The target was 8-oxo-dGTP diphosphatase from a Planctomycetota bacterium, possibly a single domain of the enzyme.

Target sequence: MSTDFNSKDPNRQPHRDRGRHAVVGILYEEGQFLVIRRSQFVSAPGLICFPGGGIEPGEDFPTAVKRELVEELDLRVEVRGHLWTSQTRWGTRLEWLYCERLKGSEPRPNFQEVEEFHWMSVPLLEARKDLLGSMPEFLASFRSGDFRAHFESD

Starting minibinder sequence: QDLGFEVKLPKAKEGEEEVVIKNSEDLELEISKYSDNPNGLVKFAARLIRAAVEDDDKVDKLVKKLAGLYGSEDKEKVFKVAKKMIKEVLQ

This is the structural model for those sequences.
Amino acid sequence: MSTDFNSKDPNRQPHRDRGRHAVVGILYEEGQFLVIRRSQFVSAPGLICFPGGGIEPGEDFPTAVKRELVEELDLRVEVRGHLWTSQTRWGTRLEWLYCERLKGSEPRPNFQEVEEFHWMSVPLLEARKDLLGSMPEFLASFRSGDFRAHFESD
Amino acid sequence: QDLGFEVKLPKAKEGEEEVVIKNSEDLELEISKYSDNPNGLVKFAARLIRAAVEDDDKVDKLVKKLAGLYGSEDKEKVFKVAKKMIKEVLQ
Repeated sequence: MSTDFNSKDPNRQPHRDRGRHAVVGILYEEGQFLVIRRSQFVSAPGLICFPGGGIEPGEDFPTAVKRELVEELDLRVEVRGHLWTSQTRWGTRLEWLYCERLKGSEPRPNFQEVEEFHWMSVPLLEARKDLLGSMPEFLASFRSGDFRAHFESD
Repeated sequence: QDLGFEVKLPKAKEGEEEVVIKNSEDLELEISKYSDNPNGLVKFAARLIRAAVEDDDKVDKLVKKLAGLYGSEDKEKVFKVAKKMIKEVLQ
């Protein structure tokens, strides 16, 4: 998996980011996921993705996702669980964490990293052509009920 | 003034038109669209650099510099620096 399929691939990761370990923050409210549009200053620019980012040395997953949500959206959350682990075709290992917003915390994009945020239902997300490549597999697993216990326990 | 190659920029988001730069005249016309929009020029520059430059480390350095210009109130500096970076990349 070290060979690029397309040098202009919008999902392409820079070589220095390949083989890294990252977290993904999943917030789900009223049938909708919190998603962002990536800025033009980050990799995979302009694509829709879930918020998240690289894990720093010595950092556990909840700490990493909380830090990234603050950096990207000034958003404070409680981490409720680990949903799954996946790997991108570029070798990045993704840890998917279920998060809930702290009372009164609202997304405010850091425009150097995040251009927009949206709350979107699964059908609206699945109809899009500009999703980051890791999202379709997650959405399919969500629709099949693979994570239901996490989202229904309340 | 001929760039010597064609640069095709991916859409910034769904619904936007694809931009193709074939020569210096195309480039100047595209830059001119941002005459009152320095942040737009900075974003255009980032898109152009990603399309035109293969070296990941060079892209990272240039895009980081552009990110530092985003939101600056010094419009003349933003235009000057972004235009210089665009033209240097396409030499």

All structures and all changes in binding described here were predicted, and none was measured.

The first design made two changes to the starting binder, the initial parent sequence: Glu14→Arg and Ala46→Phe. Glu14 lay in a loop near the like-charged target Asp130, and Ala46, in helix 2, packed against target Gln40 and Phe41. The predicted advantage in binding went to the parent by a wide margin. The variant had no reliable bound pose. A phenyl ring may have been too large for the space around Ala46, although the two changes could not be separated.

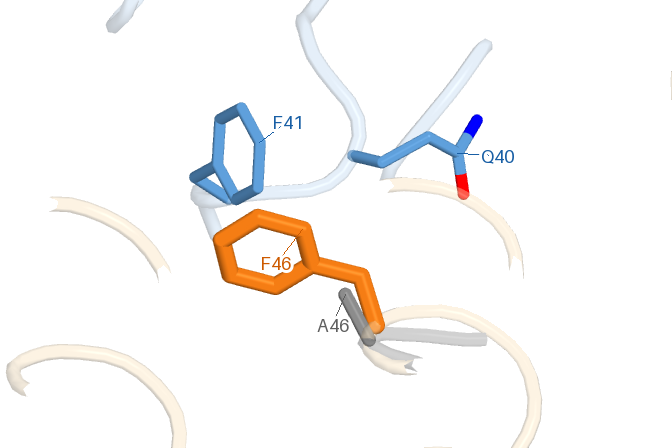
Ala46→Phe, overlaid on the parent's pose beside target Gln40 and Phe41, with the old side chain in gray, the new one in orange and target residues in blue. Throughout, dashed lines are the polar contacts of just the one model drawn; the discussion ignores those that don't recur across predictions.

The second design combined Arg47→Thr and Ala67→Asn. Arg47, in helix 2, rested on target Gln40, while Ala67, in helix 3, packed on target Phe41 and hydrogen-bonded through its backbone to target Gln112. Against the parent, the pair was predicted to lose heavily on binding. No convincing complex emerged. Threonine may have been too short to reach Gln40, or asparagine too large and polar to sit against Phe41.

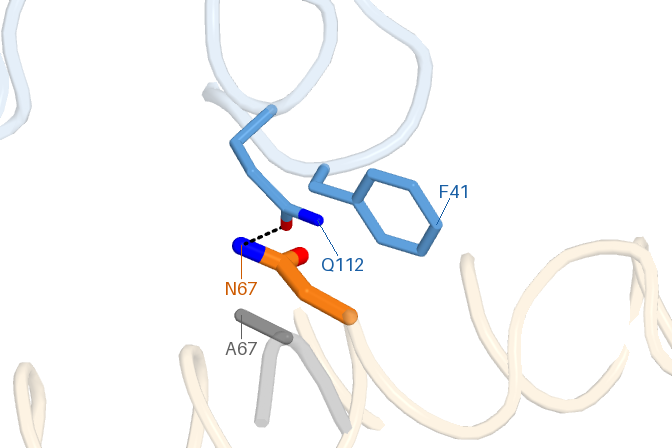
Ala67→Asn with target Phe41 and Gln112.

The third design introduced Arg50→His and Lys64→Glu. Arg50, in helix 2, hydrogen-bonded to the backbone of target Gln40 and Val42 and packed on target Pro45. Lys64, in helix 3, had no stable partner. The computed outcome was a gain in binding, and this design became the parent sequence. His50 kept the arginine's contacts, and the backbones of His50 and binder Val53 gained hydrogen bonds to target Lys8. Glu64 made no lasting contact, and binder Lys43 stopped packing on Gln40. The compact histidine may have held the same bonds with less flexibility, but its effect was not isolated.

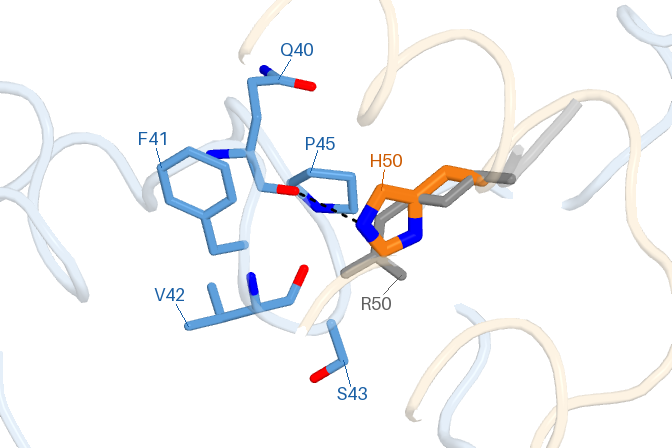
Arg50→His with target Gln40, Phe41, Val42, Ser43 and Pro45.

The fourth design carried Phe5→Ile, at a binder loop position with no persistent target contact. The change had an essentially neutral influence on predicted binding and was not kept. Isoleucine also stayed clear of the target, which probably explained the tie.

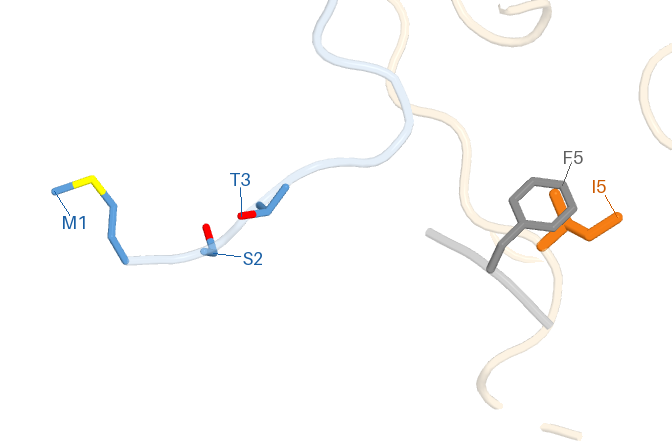
Binder Phe5→Ile with target Met1, Ser2 and Thr3.

The fifth design combined His50→Lys, Ala51→Ile and Asp56→Glu. His50 bonded to the backbone of target Gln40 and Val42, and Ala51 only grazed target Lys8. Asp56, in helix 3, formed a salt bridge with target Arg12, packed on Pro14 and hydrogen-bonded to the His15 backbone. The modelled effect on binding was strongly unfavorable. The binder could not be placed with confidence. Lysine and glutamate offered similar chemistry at a different reach, so hydrogen-bond geometry may have suffered, though the bulkier Ile51 could also have contributed.

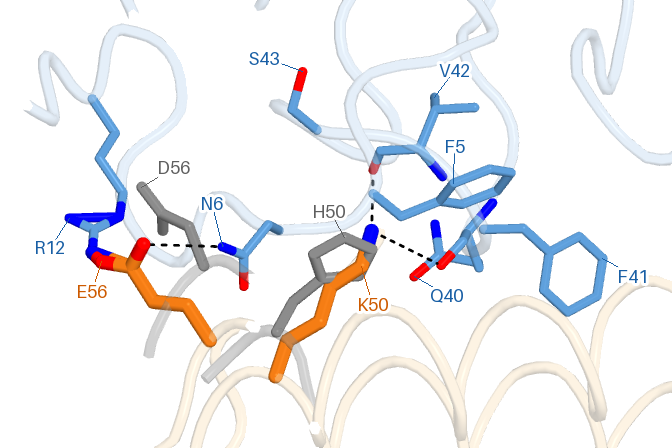
His50→Lys and Asp56→Glu with target residues including Arg12, Gln40, Phe41 and Val42.

The sixth design paired Arg47→His with Tyr70→Leu. Arg47 lay against target Gln40, and Tyr70, in a loop after helix 3, lay against target Phe41. In the prediction, the pair seemed to hurt binding badly. No dependable pose was found. Possible causes were the shorter reach of histidine and the loss of an aromatic partner for Phe41.

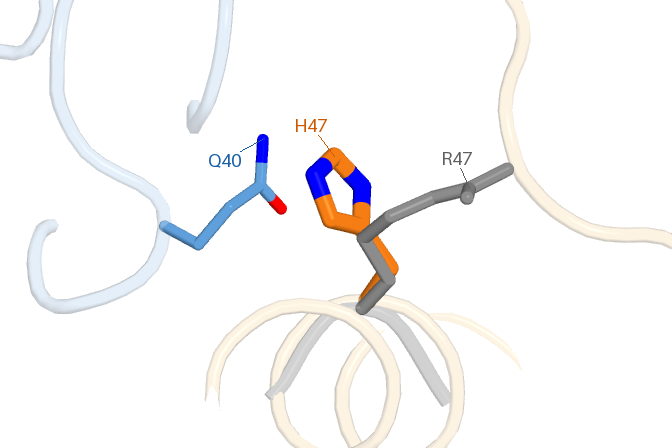
Arg47→His, overlaid on the parent's pose beside target Gln40.

The seventh design made the changes Lys8→Tyr, Asp60→Asn and Leu66→Gln. Binder Lys8, in strand 1, brushed target Asn6. In helix 3, Asp60 and Leu66 made only marginal contact with target Arg16 and Phe41, respectively. The comparison of predicted binding favored the parent by far. The variant's placement was uncertain, and such faint original contacts did not readily explain the loss. A polar glutamine may have disturbed the nonpolar surroundings of Phe41 or the binder's own packing.

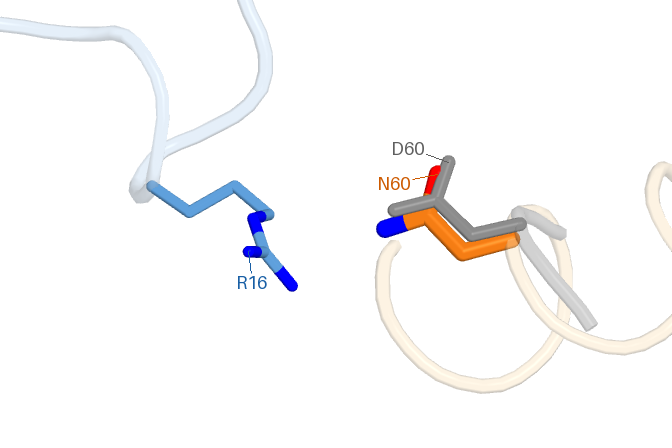
Asp60→Asn, overlaid on the parent's pose beside target Arg16.

The eighth design combined Lys8→Ser, Glu14→Arg and His50→Phe. Binder Lys8 skimmed target Asn6, Glu14 sat near target Asp130, and His50 bonded to the backbone of target Gln40 and Val42. This design was expected to lose by a large margin on binding. Ser8 still only skimmed Asn6, and Arg14 found no partner. Phe50 packed along target Phe41, Val42, Ser43 and Pro45, but its ring could not form the histidine's hydrogen bonds. Binder Ala67 also lost its bond to target Gln112. The missing polar contacts were a plausible cause.

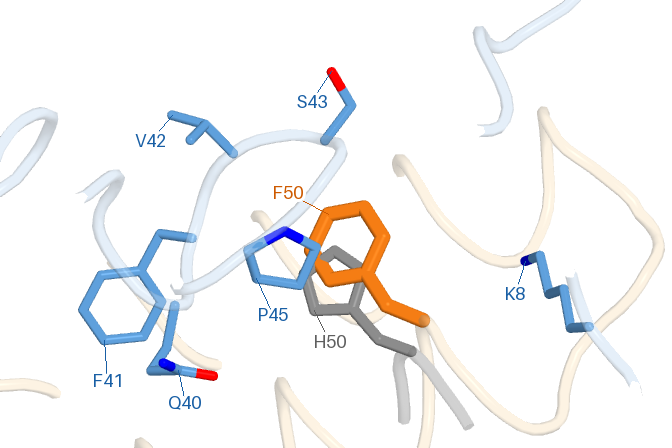
His50→Phe with target Lys8, Gln40, Phe41, Val42, Ser43 and Pro45.

The ninth design introduced Glu54→Gln and Val63→Tyr. Glu54, in a loop, lightly touched target Lys8 and Arg12, and Val63, in helix 3, packed against target Phe41. The predicted outcome was a large loss of binding. No trustworthy complex was obtained. Tyrosine may have crowded Phe41, and neutralizing Glu54 may have weakened the attraction to the two basic target residues.

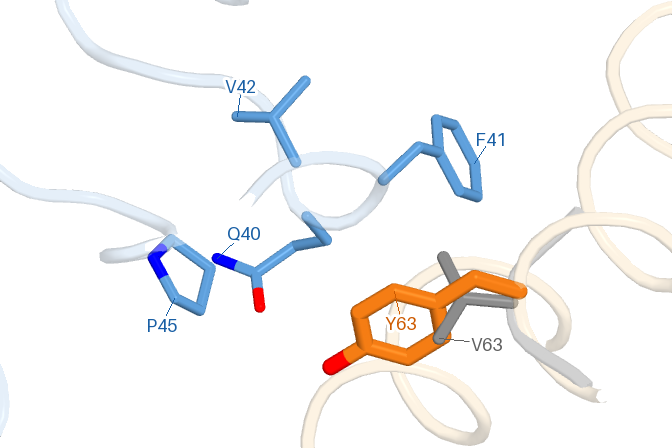
Val63→Tyr, overlaid on the parent's pose beside target Gln40, Phe41, Val42 and Pro45.

The tenth design carried only Ala46→Ser, where the alanine packed on target Gln40 and Phe41. Its computed influence on binding was about neutral, and the parent was retained. Serine preserved the packing and added a hydrogen bond to the Gln40 backbone. Elsewhere, binder Lys8 packed on target Phe5, Glu14 formed a salt bridge with target Arg128, and the Ala52 backbone bonded to target Asn6. These additions brought no evident benefit, but the site appeared to accept a small polar side chain.

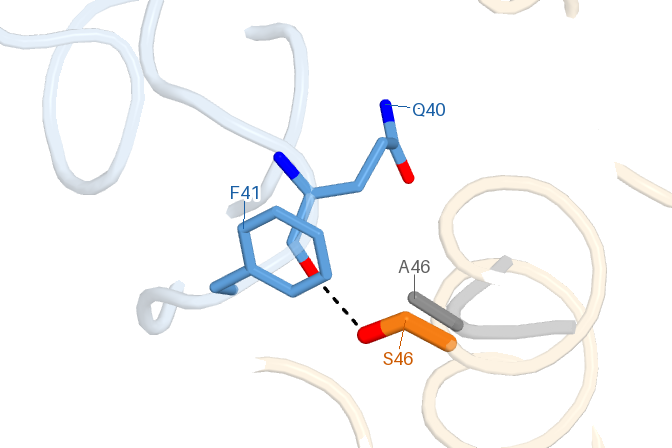
Ala46→Ser with target Gln40 and Phe41.

The eleventh design altered helix 3 with Asp60→Thr, Leu66→Lys and Ala67→Trp. Asp60 grazed target Arg16, Leu66 grazed target Phe41, and Ala67 packed on Phe41 while bonding to target Gln112. The predicted effect was highly unfavorable for binding. The variant had no well-defined pose. Placing both a charge and a bulky indole beside Phe41 may have disrupted the fit, though no single change could be blamed.

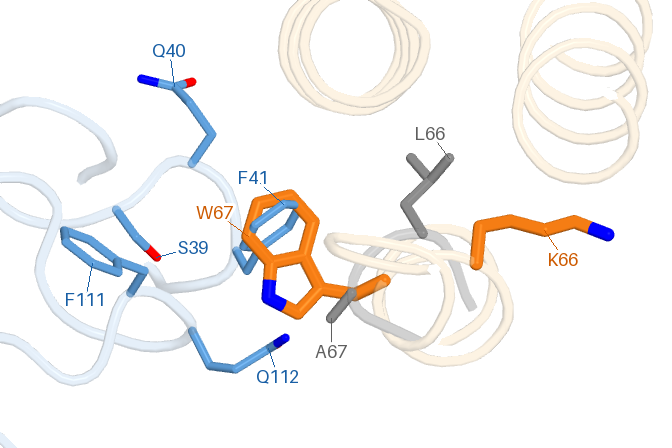
Ala67→Trp and Leu66→Lys, overlaid on the parent's pose beside target Ser39, Gln40, Phe41, Phe111 and Gln112.

The twelfth design combined Pro10→Ala, Arg47→Glu and Ala67→Thr. Pro10, in a loop, had no steady partner, Arg47 contacted target Gln40, and Ala67 contacted target Phe41 and Gln112. The set seemed to hurt modelled binding severely. Again the binder was not reliably docked. Even threonine may have been too large at position 67, or position 47 may have needed a long basic side chain.

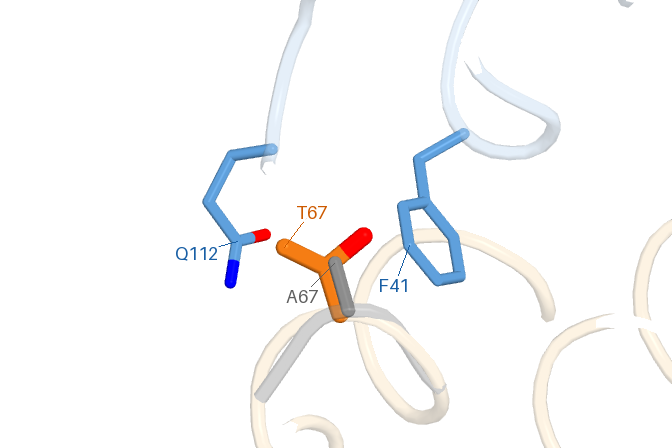
Ala67→Thr, overlaid on the parent's pose beside target Phe41 and Gln112.

The thirteenth design made the change Glu6→Leu, in a binder loop that had no consistent contact with the target. Predicted binding was roughly tied with that of the parent, which was kept. Leucine only brushed target Asp4, apparently burying too little surface to matter.

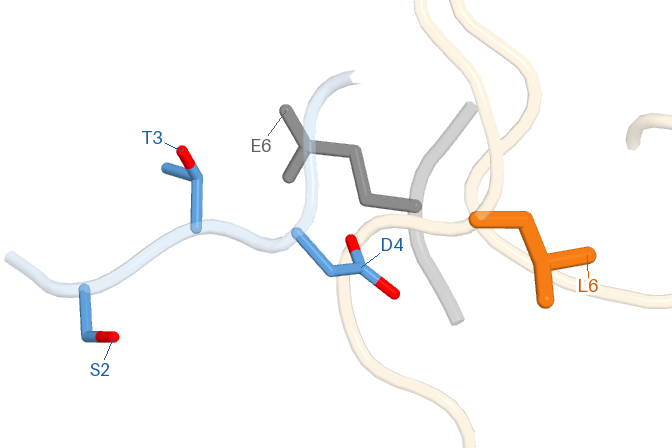
Glu6→Leu with target Ser2, Thr3 and Asp4.

The fourteenth design carried Asp60→Ile, replacing a helix 3 residue that scarcely touched target Arg16. It was predicted to win on binding by a large margin and became the parent sequence. Ile60 packed against target Pro14, Arg16 and Ser43. Nearby, binder Asp57 began to pack on target His15 and to hydrogen-bond to the backbone of His15 and Arg16. A sizeable nonpolar side chain probably filled space between these target segments that aspartate had used poorly, seating the helix more closely.

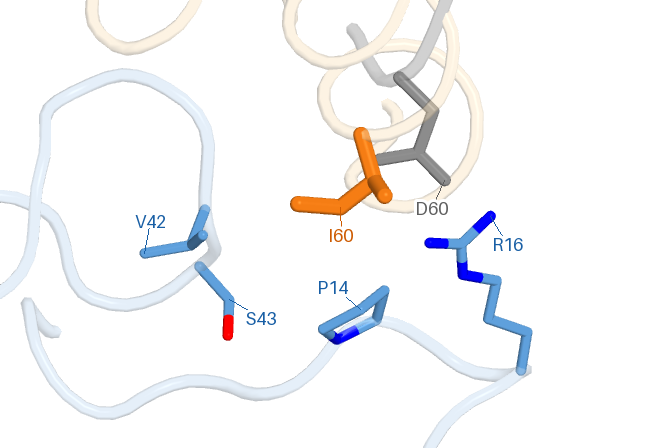
Asp60→Ile with target Pro14, Arg16, Val42 and Ser43.

The fifteenth design carried His50→Phe alone. The histidine bonded to the backbone of target Gln40 and Val42, packed on Pro45 and reached target Lys8 through its own backbone. The computed outcome was a large loss of binding. Phe50 kept the Lys8 bond and packed on target Val42, Ser43 and Pro45, but the bonds to Gln40 and Val42 disappeared, and binder Asp57 no longer packed on target His15. This single change suggested that extra nonpolar packing could not replace hydrogen bonding at position 50.

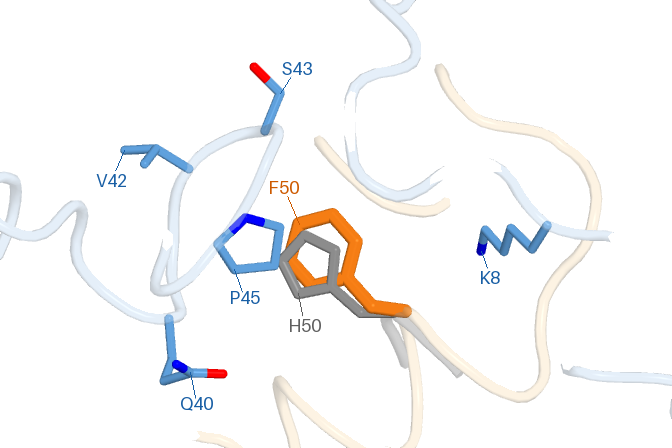
His50→Phe with target Lys8, Gln40, Val42, Ser43 and Pro45.

The sixteenth design combined Glu6→Asp, Lys8→Trp and Ile60→Leu. Glu6 now shared a backbone hydrogen bond with target Thr3, binder Lys8 had no stable contact, and Ile60 packed on target Pro14, Arg16 and Ser43. Together the changes had a neutral influence on predicted binding and were not adopted. Asp6 lost the Thr3 bond, while Trp8 packed on target Ser2 and bonded through its backbone to target Asn6. Leu60 kept the isoleucine's contacts and added target Val42, and binder Lys43 packed on target Phe41. Either aliphatic residue seemed able to fill position 60.

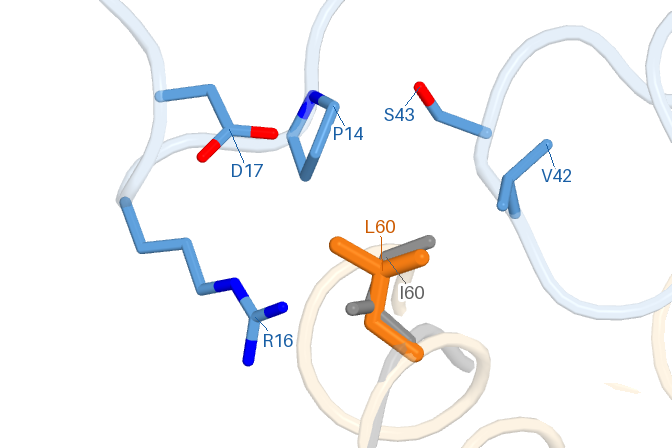
Ile60→Leu with target Pro14, Arg16, Asp17, Val42 and Ser43.

The seventeenth design introduced Leu9→Ile, Ala12→Tyr and Arg47→Lys. Leu9, in strand 1, had no lasting target contact, the loop residue Ala12 grazed target Arg37 and Gln40, and Arg47 packed on Gln40. The modelled effect was favorable for binding, and the design became the parent sequence. Tyr12 packed on target Gln40 and Pro45 and hydrogen-bonded through its backbone to Arg37. Lys47 preserved the Gln40 contact, and Ile9 remained uninvolved. Binder Lys13 gained a salt bridge with target Glu115 and Ile60 reached target Val42, while Val53 lost its bond to target Lys8. The surface covered by tyrosine was a likely contributor, although no design tested it alone.

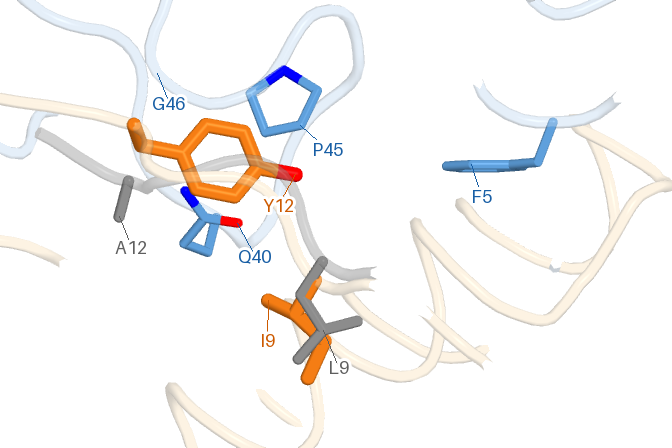
Ala12→Tyr and Leu9→Ile with target Phe5, Gln40, Pro45 and Gly46.

The eighteenth design paired Lys8→Gln with His50→Gln. Binder Lys8 had no steady partner, and His50 bonded to the backbone of target Gln40 and Val42 and packed on Pro45. In the prediction, the pair seemed to hurt binding greatly. Gln8 only brushed target Phe5. Gln50 kept the Gln40 bond and Pro45 packing and gained a backbone bond to target Lys8, but it missed Val42. Binder Asp56 gained a hydrogen bond to target His15 but stopped packing on Arg12, and Asp57 lost its His15 contacts. Polarity alone seemed insufficient at position 50, which may have needed to bridge both backbone sites.

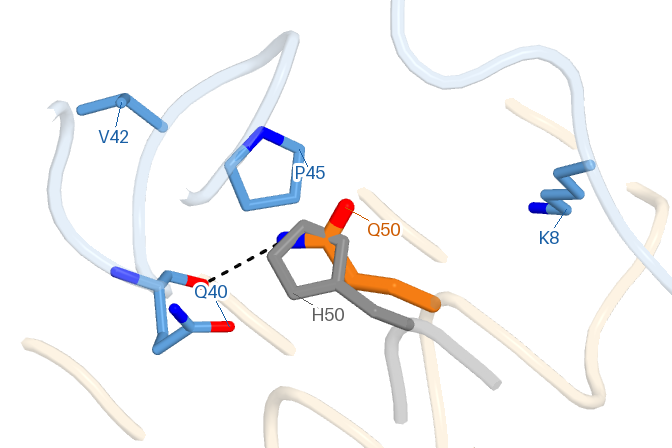
His50→Gln with target Lys8, Gln40, Val42 and Pro45.

The best design overall was the seventeenth, which carried Leu9→Ile, Ala12→Tyr, Arg47→Lys, Arg50→His, Asp60→Ile and Lys64→Glu. Its interface was modelled with confidence, and it was predicted to bind far better than the starting binder.

Final sequence: QDLGFEVKIPKYKEGEEEVVIKNSEDLELEISKYSDNPNGLVKFAAKLIHAAVEDDDKVIKLVEKLAGLYGSEDKEKVFKVAKKMIKEVLQ

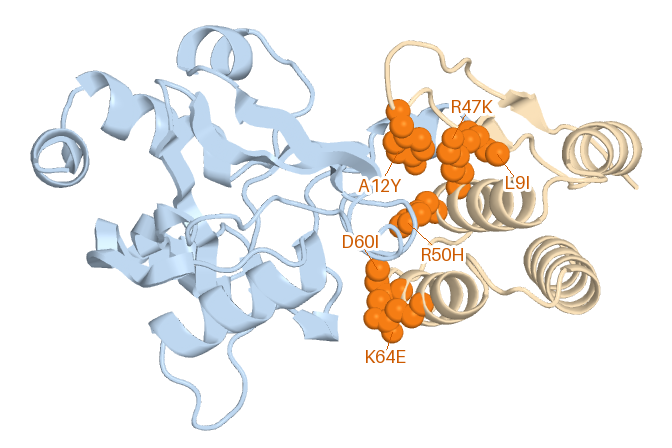
The whole final complex, with the target in pale blue, the binder in pale orange and the side chains that differ from the start as orange spheres.

Overall, the predictions favored a binder that enclosed the target loop from Gln40 to Pro45. Target Phe41 was surrounded by binder Val42, Ala46, Val63, Leu66, Ala67 and Tyr70, with Tyr70 also reaching target Phe111. Small residues appeared to suit positions 46 and 67, and a long basic residue suited position 47. Position 50 favored a hydrogen-bond donor able to reach the backbone of both target Gln40 and Val42, as histidine and arginine did. Position 60 favored isoleucine or leucine against target Pro14, Arg16, Val42 and Ser43, and tyrosine at position 12 usefully covered target Gln40 and Pro45.

Complementary polar residues bordered this core. Binder Asp56 and Glu64 paired with target Arg12 and Arg16, respectively, and Asp57 bonded to the backbone of target His15 and Arg16. Binder Lys13 paired with target Glu115 and Glu116, and Lys43 with Glu115. Changes at binder positions 5 and 6 offered little. The predictions argued most directly against phenylalanine at position 50. They also disfavored bulkier residues at positions 46, 63 and 67 and polar ones at position 66, although that evidence came only from designs with several changes.